# Reshaping a minibinder against an acyl-CoA thioesterase

The target was an acyl-CoA thioesterase, a type of enzyme that hydrolyses acyl-CoA into a free acid and coenzyme A. The binder was a 71-residue miniprotein. All structures and binding outcomes here came from computation, with nothing measured.

Target sequence: MSKFCYRYRVRYKDVDRMGVMYYSRYFEIFEEARTELLREIGITYREMEEKGFSLPVVEAHCRYKRPALYDNVLEVYCWVSEFTGVRMTIGYDVLQNGVSIAQGSTTHAVTNDSGRITRLSPEIADLIKVQ

Starting binder sequence: NDVIDLGPVKYTLAQMREDANSLDTLDDVKVYFTYYANRLLAAGGRTPEVLDFIAKVKAIFDARLEELRNQ

This is the structural model for those sequences.
């Protein structure tokens, strides 16, 4: 299985005045998806924090191709697209009925408790690289 | 001169040189300069002190970019 999928049903709280899912909601859904991706890999944000690592987002992108409407079920595919040991990029493809409706990415720094560059432990780095 | 202390954000130029020299790709160098610059601006605003420190950090990171480009 090469790509993780997070499923999300669009609620009324998610839609804007134009009757479509609000643009910023995608970034929150991306966060949910990558959290579950990392859990599936065997890495939780809680464990990373306990070990003194943070993954702050430095850059986020989303390209909107088609609207997501109330009660649609979105399939959010996400994956680690690049990992250098000090930087991780995650890709996202949001599908509705097999059709890509949005695509995105997030770029993450790897930092310690003082907000400086650090490298993930070899154990964590190896789990990421298996992907 | 070589230290900035903005409360939760405290850095020295020695630390910035150490961090820049640990980065091995052009993209990593660019990402981390942006990260540090934004962190400094968020903590201290666009004061002369913050802008001056960022300029020094930029010089450090630009030197690392040049080193990597010559490889």
């Amino acid at each position: 299985m090469s790509k993780f999928c997070y499923r999300y049903r669009v609620r009324y709280k998610d839609v804007d005045r134009m009757g479509v899912m609000y643009y910023s909601r995608y970034f929150e859904i991306f966060e949910e998806a990558r959290t579950e991706l990392l859990r599936e890999i065997g890495i939780t944000y809680r464990e990373m924090e306990e070990k003194g690592f943070s993954l702050p987002v430095v850059e986020a992108h989303c390209r909107y191709k088609r609207p997501a409407l109330y009660d649609n079920v979105l399939e959010v595919y996400c994956w680690v697209s690049e990992f250098t040991g000090v930087r991780m990029t995650i890709g996202y493809d949001v599908l509705q009925n097999g059709v890509s409706i949005a695509q995105g990415s997030t770029t993450h720094a790897v930092t310690n408790d003082s907000g400086r560059i650090t490298r993930l432990s070899p154990e964590i780095a190896d789990l990421i690289k298996v992907q | 001169n070589d230290v900035i202390d903005l409360g939760p954000v405290k850095y020295t130029l020695a630390q910035m040189r150490e961090d820049a020299n640990s980065l091995d790709t052009l993209d990593d160098v660019k990402v981390y300069f942006t990260y540090y610059a934004n962190r400094l601006l968020a903590a201290g605003g666009r004061t002369p002190e913050v802008l001056d420190f960022i300029a020094k950090v930029k010089a450090i990171f630009d030197a690392r970019l040049e080193e990597l480009r010559n490889q």

The site combined target strand residues, including Val58, Arg87 and Ala109, with loop residues, including Thr84, Val86 and the stretch from Val110 to Arg119. The binder faced it mainly with its first two helices. Each candidate was made by mutating the reference, the best binder so far, and was then compared with it.

## Candidate 1

Introducing Y11E + E18W + Y35A gave much looser predicted binding, and the complex could not be modelled reliably. In the reference, binder Tyr11 and Tyr35 both hydrogen-bonded to the backbone of target Gly115, while binder Glu18 formed a salt bridge with target Arg116. Removing two rings and a complementary charge probably left this loop poorly supported.

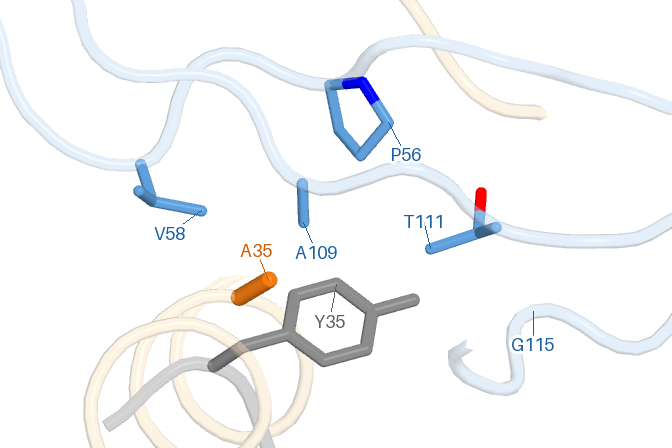
Y35A near target Val58, Thr111 and Gly115, with the old side chain gray, the new one orange and target residues blue. Throughout, dashed lines are the polar contacts of just the one model drawn; the description keeps to bonds found in a majority of the models.

## Candidate 2

What Y35Q + Y36F did was sharply reduce predicted binding, leaving the binder's placement uncertain. Both tyrosines, on the second helix, had hydrogen-bonded to the target backbone, Tyr35 at Gly115 and Tyr36 at Ile117. Glutamine gave up a ring and phenylalanine a hydroxyl, and this candidate could not separate their effects.

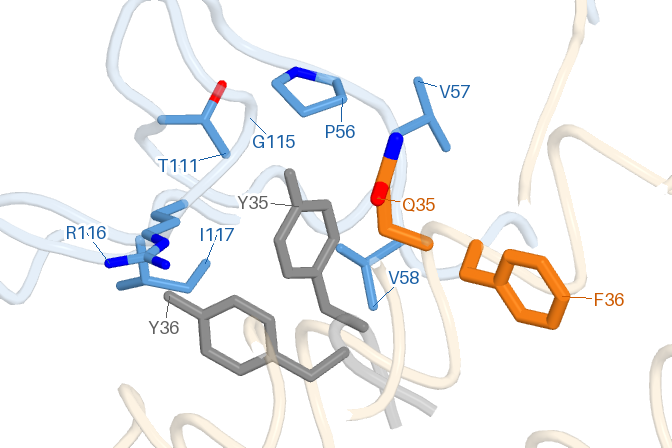
Y35Q + Y36F with target Thr111, Gly115, Arg116 and Ile117.

## Candidate 3

Predicted binding after L23M + Y32W deteriorated. Met23, in a binder loop, touched target Ile117 as leucine had. Trp32 spread over more of the target and kept the hydrogen bond to the Val86 backbone, but lost the one to Val110. Binder Tyr36 also stopped leaning on Ile117, and binder Asp27 came near the like-charged target Glu82. The larger ring may have disturbed the fit.

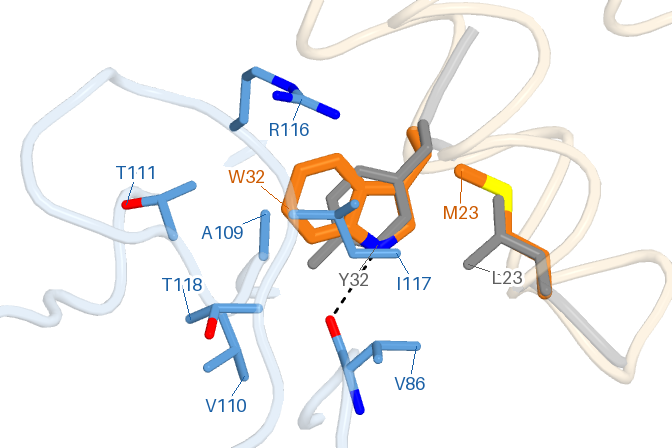
L23M + Y32W with target Val86, Val110 and Ile117.

## Candidate 4

The D19V + R39G variant was predicted to perform far worse than the reference, and no dependable complex emerged. Binder Asp19, on the first helix, had paired with target Arg116 and touched Ile117, whereas binder Arg39 only grazed the target. Valine cannot form that salt bridge, and glycine may also have weakened the second helix.

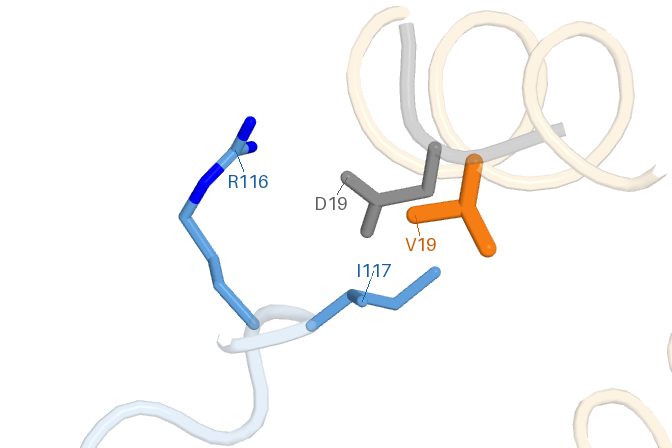
D19V beside target Arg116 and Ile117.

## Candidate 5

With E18V + D19V, we saw much looser predicted binding and no trustworthy placement. These neighbouring acids had both formed salt bridges with target Arg116. Valines offered the arginine no countercharge, and their branched side chains generally suit helices poorly.

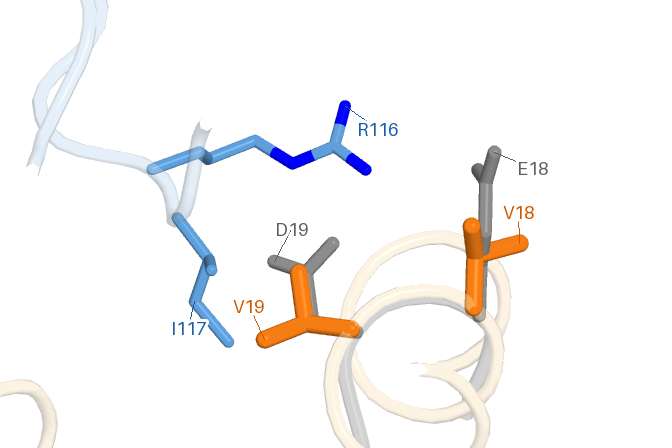
E18V + D19V, laid onto the reference pose, beside target Arg116 and Ile117.

## Candidate 6

The effect of L23W + Y35E + Y36W was a steep fall in predicted binding, with the arrangement of the chains unresolved. Binder Leu23 and Tyr36 had rested against target Ile117, and binder Tyr35 against Thr111 and Gly115. Two tryptophans may have crowded the isoleucine, while glutamate put a charge where a ring had been.

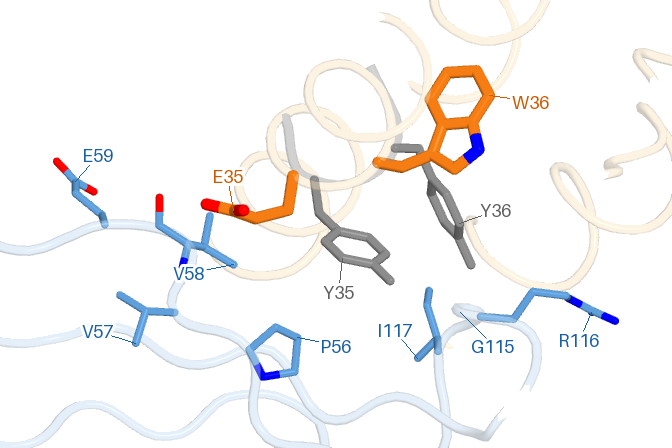
Y35E + Y36W, laid onto the reference pose, near target Val58, Gly115 and Ile117.

## Candidate 7

Modelled binding after D19W + D27A + D28Y deteriorated severely, and no reliable complex was found. Binder Asp27 had been peripheral, but Asp28 had hydrogen-bonded to target Thr84 and paired with Arg87. With Asp19 replaced too, the binder gave up acidic partners for both target Arg87 and Arg116, a plausible cause of the drop.

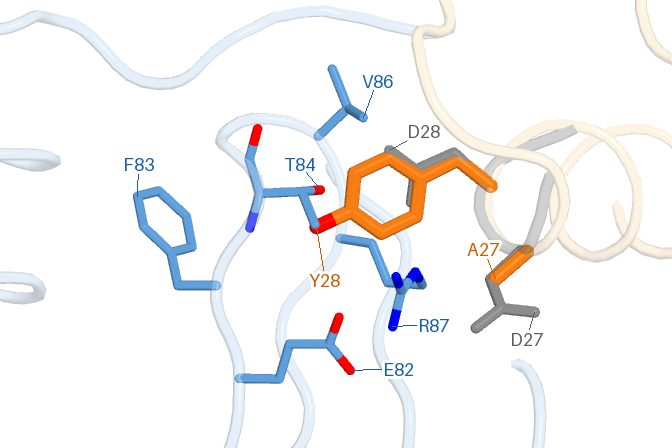
D27A + D28Y, laid onto the reference pose, near target Glu82, Thr84 and Arg87.

## Candidate 8

The K10R + V31F variant was predicted to perform better than the reference. Binder position 10, on a strand, made no lasting target contact as either residue. On the second helix, Val31 had reached only target Val58 and Arg87, while Phe31 also covered Thr107, His108 and Ala109. Binder Tyr35 gained contact with Ala109, and binder Tyr11 a hydrogen bond to the target Ser114 backbone.

A flat ring filling spare room over the target's strands was the likeliest explanation, although V31F was not tested alone. Both mutations were carried forward in the new reference.

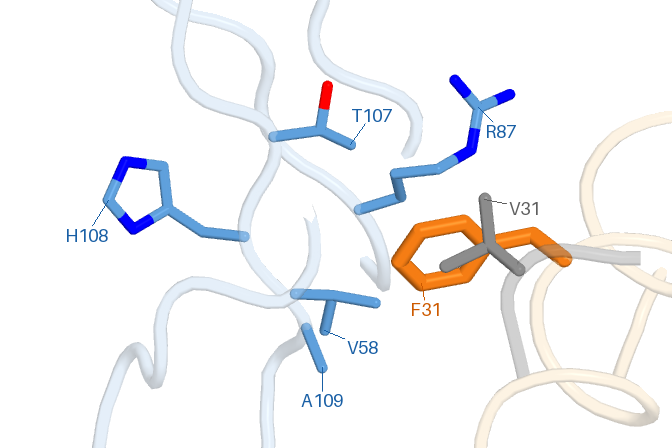
V31F against target Val58, Arg87, Thr107, His108 and Ala109.

## Candidate 9

Introducing E18M + S22D + D28N gave looser predicted binding. Binder Asp22 added a salt bridge to target Arg119, but Met18 let go of target Arg116, and Asn28 replaced the salt bridge to target Arg87 with a hydrogen bond. The new charge pair apparently did not repay those surrendered.

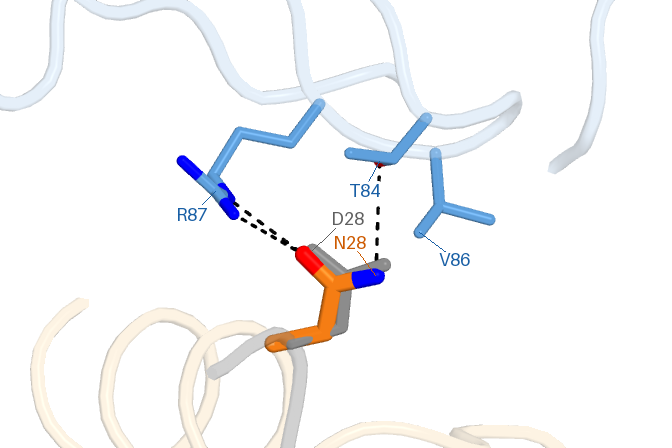
D28N beside target Thr84, Val86 and Arg87.

## Candidate 10

What Y11F + R39K did was leave predicted binding about as it was. Binder Phe11 still lay against target Arg116 but could not hydrogen-bond to the Ser114 backbone, and binder Lys39 settled against target Gly115. The hydroxyl at position 11 seemed dispensable, unless the lysine offset its loss. The reference stayed unchanged.

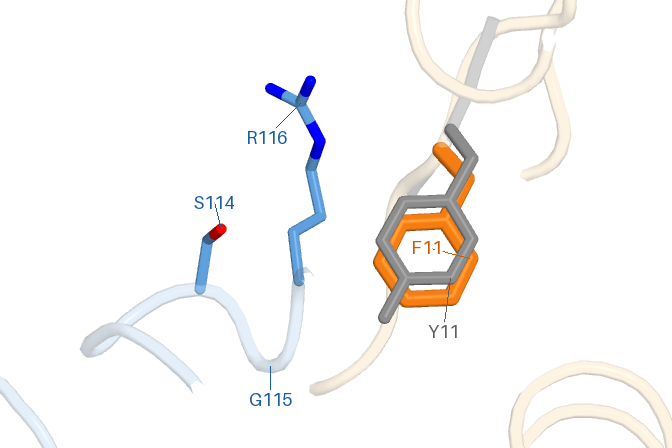
Y11F with target Ser114, Gly115 and Arg116.

## Candidate 11

Predicted binding after D19E + D28E + Y36R deteriorated greatly, and the binder could not be placed with confidence. The glutamates preserved the charges that had faced target Arg116 and Arg87, but on longer side chains. Binder Arg36 put a positive charge where tyrosine had touched Arg116 and Ile117. Repulsion, altered reach or both could have been responsible.

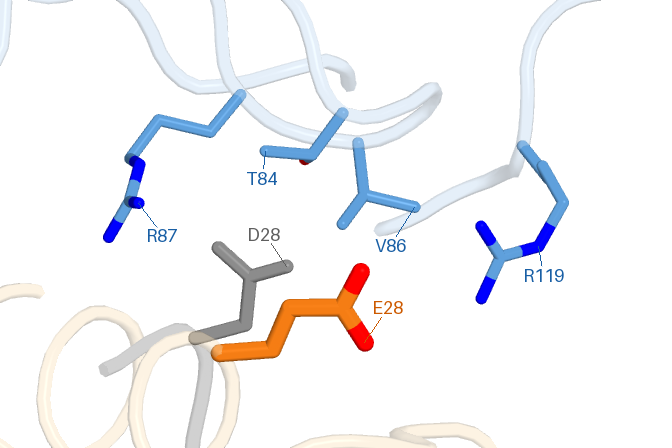
D28E near target Thr84, Val86, Arg87 and Arg119.

## Candidate 12

The D19L + L23F + R39K variant was predicted to perform far worse than the reference. Binder Phe23 added contact with target Val86, while Lys39 had no stable partner. Leu19 still touched target Ile117 but lost the salt bridge to Arg116, and binder Tyr11 and Gln15 also parted from that arginine. This suggested that Asp19 helped hold Arg116 where its other partners could reach it.

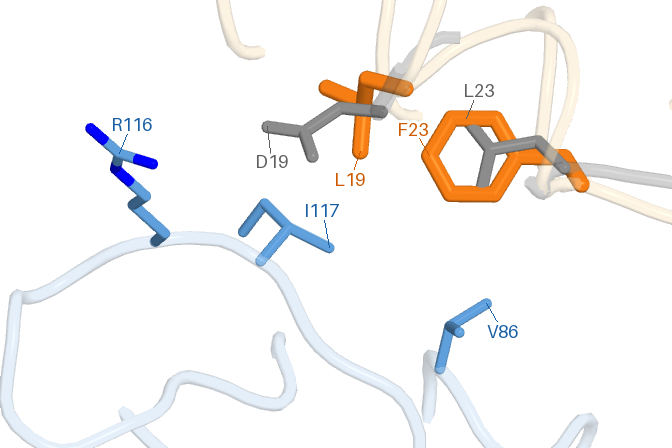
D19L + L23F with target Val86, Arg116 and Ile117.

## Candidate 13

With F31W + Y32H + R39N, we saw looser predicted binding. Despite its size, binder Trp31 lost contact with target His108. The smaller His32 kept the hydrogen bond to the target Val86 backbone but reached neither Val110 nor Ala109, and Asn39 made no lasting contact. Being aromatic was apparently not enough at 31 and 32, where shape also seemed to matter.

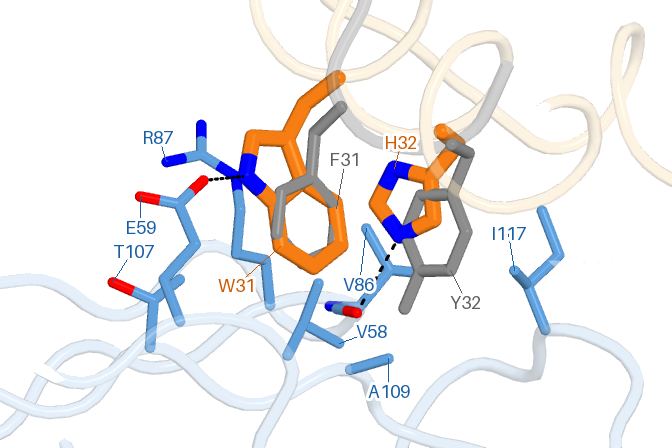
F31W + Y32H with target Val58, Val86, Thr107 and Ala109.

## Candidate 14

The effect of D19F + D27N + R39Q was to reduce predicted binding. Binder Asn27 only brushed the target, and Gln39 had no regular partner. Phe19 kept contact with target Ile117, but the salt bridge to Arg116 disappeared, as did that arginine's contacts with binder Tyr11 and Gln15. As with leucine, a hydrophobic side chain seemed a poor substitute for the acid.

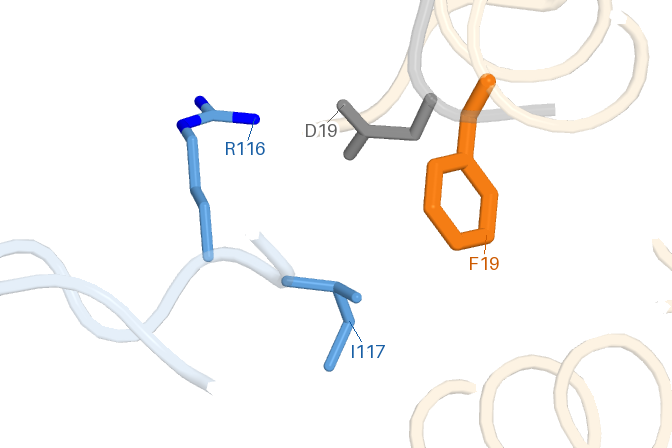
D19F beside target Arg116 and Ile117.

## Candidate 15

Modelled binding after N38Q + V57L remained comparable. The longer Gln38, on the binder's second helix, just reached target Val58, while position 57, on its third helix, had no persistent target contact before or after. So small a change at the interface fitted the outcome, and the reference was retained.

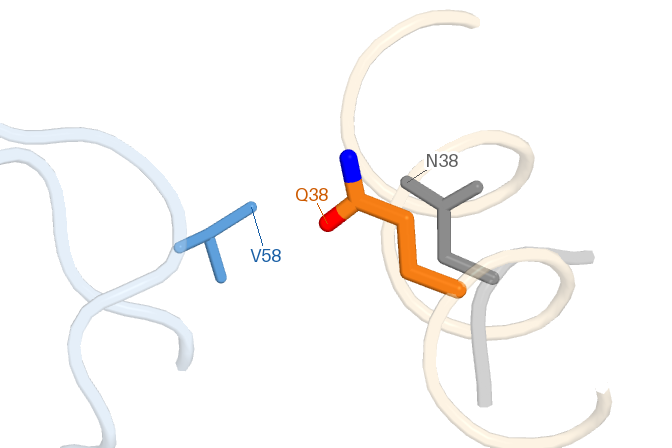
N38Q near target Val58.

## Candidate 16

The F31Y + Y32F + Y35L variant was predicted to perform far worse than the reference. Binder Tyr31 lost target His108 and Ala109, perhaps because its hydroxyl fitted poorly. Phe32 kept its packing but lost the hydrogen bonds to the target backbone at Val86 and Val110. Leu35 touched only target Val58, giving up Ala109, Thr111 and Gly115. These chemically modest swaps together stripped away much of the second helix's grip.

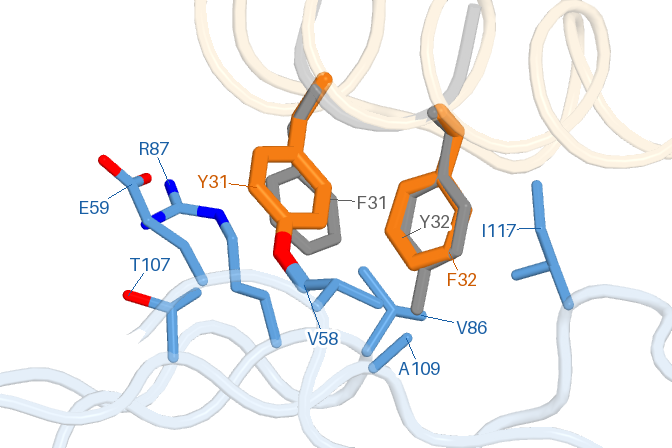
F31Y + Y32F with target Val58, Val86, Thr107 and Ala109.

## Candidate 17

Introducing Y36F + N38Q + V57L gave tighter predicted binding. Because N38Q + V57L alone had changed little, the gain pointed to Y36F, at least in this background. Binder Phe36 still rested against target Arg116 and Ile117 but lost its hydrogen bond to the Ile117 backbone. Binder Asp19 now made a hydrogen bond there and sat more closely against Arg116.

Removing the hydroxyl may have made room for the aspartate. The result also suggested that Y35Q had been the main liability in candidate 2. All three mutations entered the new reference.

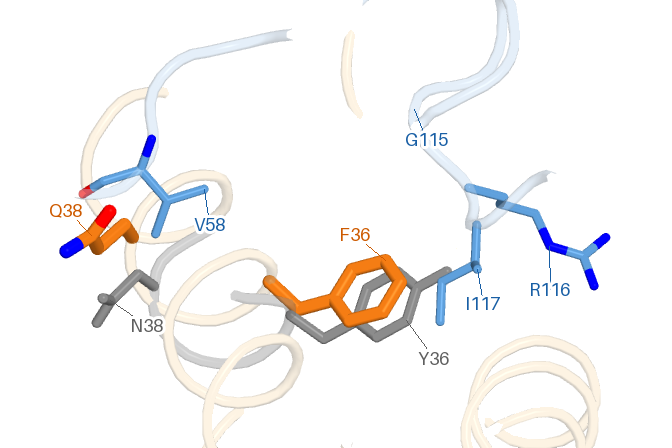
Y36F + N38Q with target Val58, Gly115, Arg116 and Ile117.

## Candidate 18

What D19Q + L23W + Q38M did was sharply reduce predicted binding. Binder Trp23 added contact with target Val86, and Met38 lost the light touch on target Val58. Gln19 kept the hydrogen bond to the target Ile117 backbone but not the salt bridge to Arg116, and binder Tyr11 came away from target Gly115 and Arg116. Hydrogen bonding without the charge seemed insufficient, though the bulky tryptophan may have contributed.

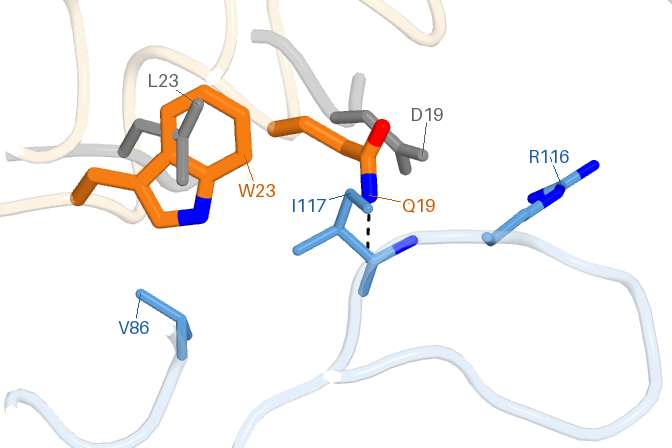
D19Q + L23W with target Val86, Arg116 and Ile117.

## The final design

Candidate 17 was the best overall, carrying K10R + V31F + Y36F + N38Q + V57L. Its predicted binding was far better than the starting binder's, and its interface was modelled with confidence.

Final binder sequence: NDVIDLGPVRYTLAQMREDANSLDTLDDVKFYFTYFAQRLLAAGGRTPEVLDFIAKLKAIFDARLEELRNQ

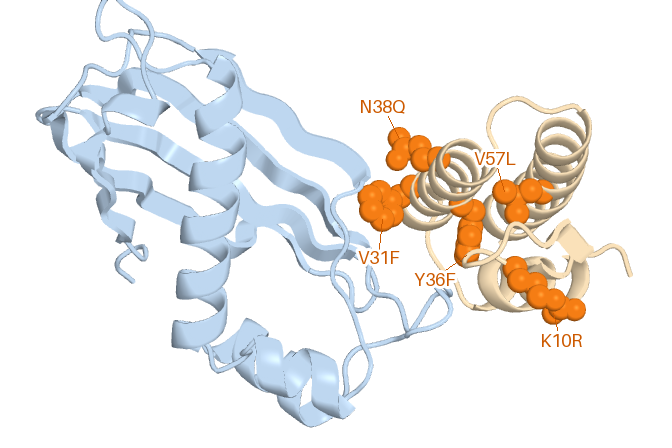
The final complex, with the target pale blue, the binder pale orange and side chains that differ from the start shown as orange spheres.

## What this target wants from a binder

The predictions favored an aromatic face on the binder's second helix. Phe31 covered the target's strands from Val58 to Ala109, Tyr32 hydrogen-bonded to the backbone of Val86 and Val110, and Tyr35 combined packing with a hydrogen bond to Gly115. At position 36, phenylalanine was preferred against target Arg116 and Ile117, apparently because binder Asp19 could supply the backbone hydrogen bond.

They also favored acids opposite the target's arginines: binder Glu18 and especially Asp19 for Arg116, and Asp28 for Arg87. Binder Asp24 paired with target Arg119 in the final model, but was never varied. A ring at binder position 11 and leucine at 23 completed the contact with the target loop, while positions 10, 38, 39 and 57 appeared more forgiving.

The changes to avoid, according to the models, were replacing Asp19 or Tyr35, neutralizing Glu18 or Asp28, swapping out Tyr32, and putting larger rings at 23 or 31. These mutations always came with others, so the warnings rested on recurring patterns rather than isolated effects.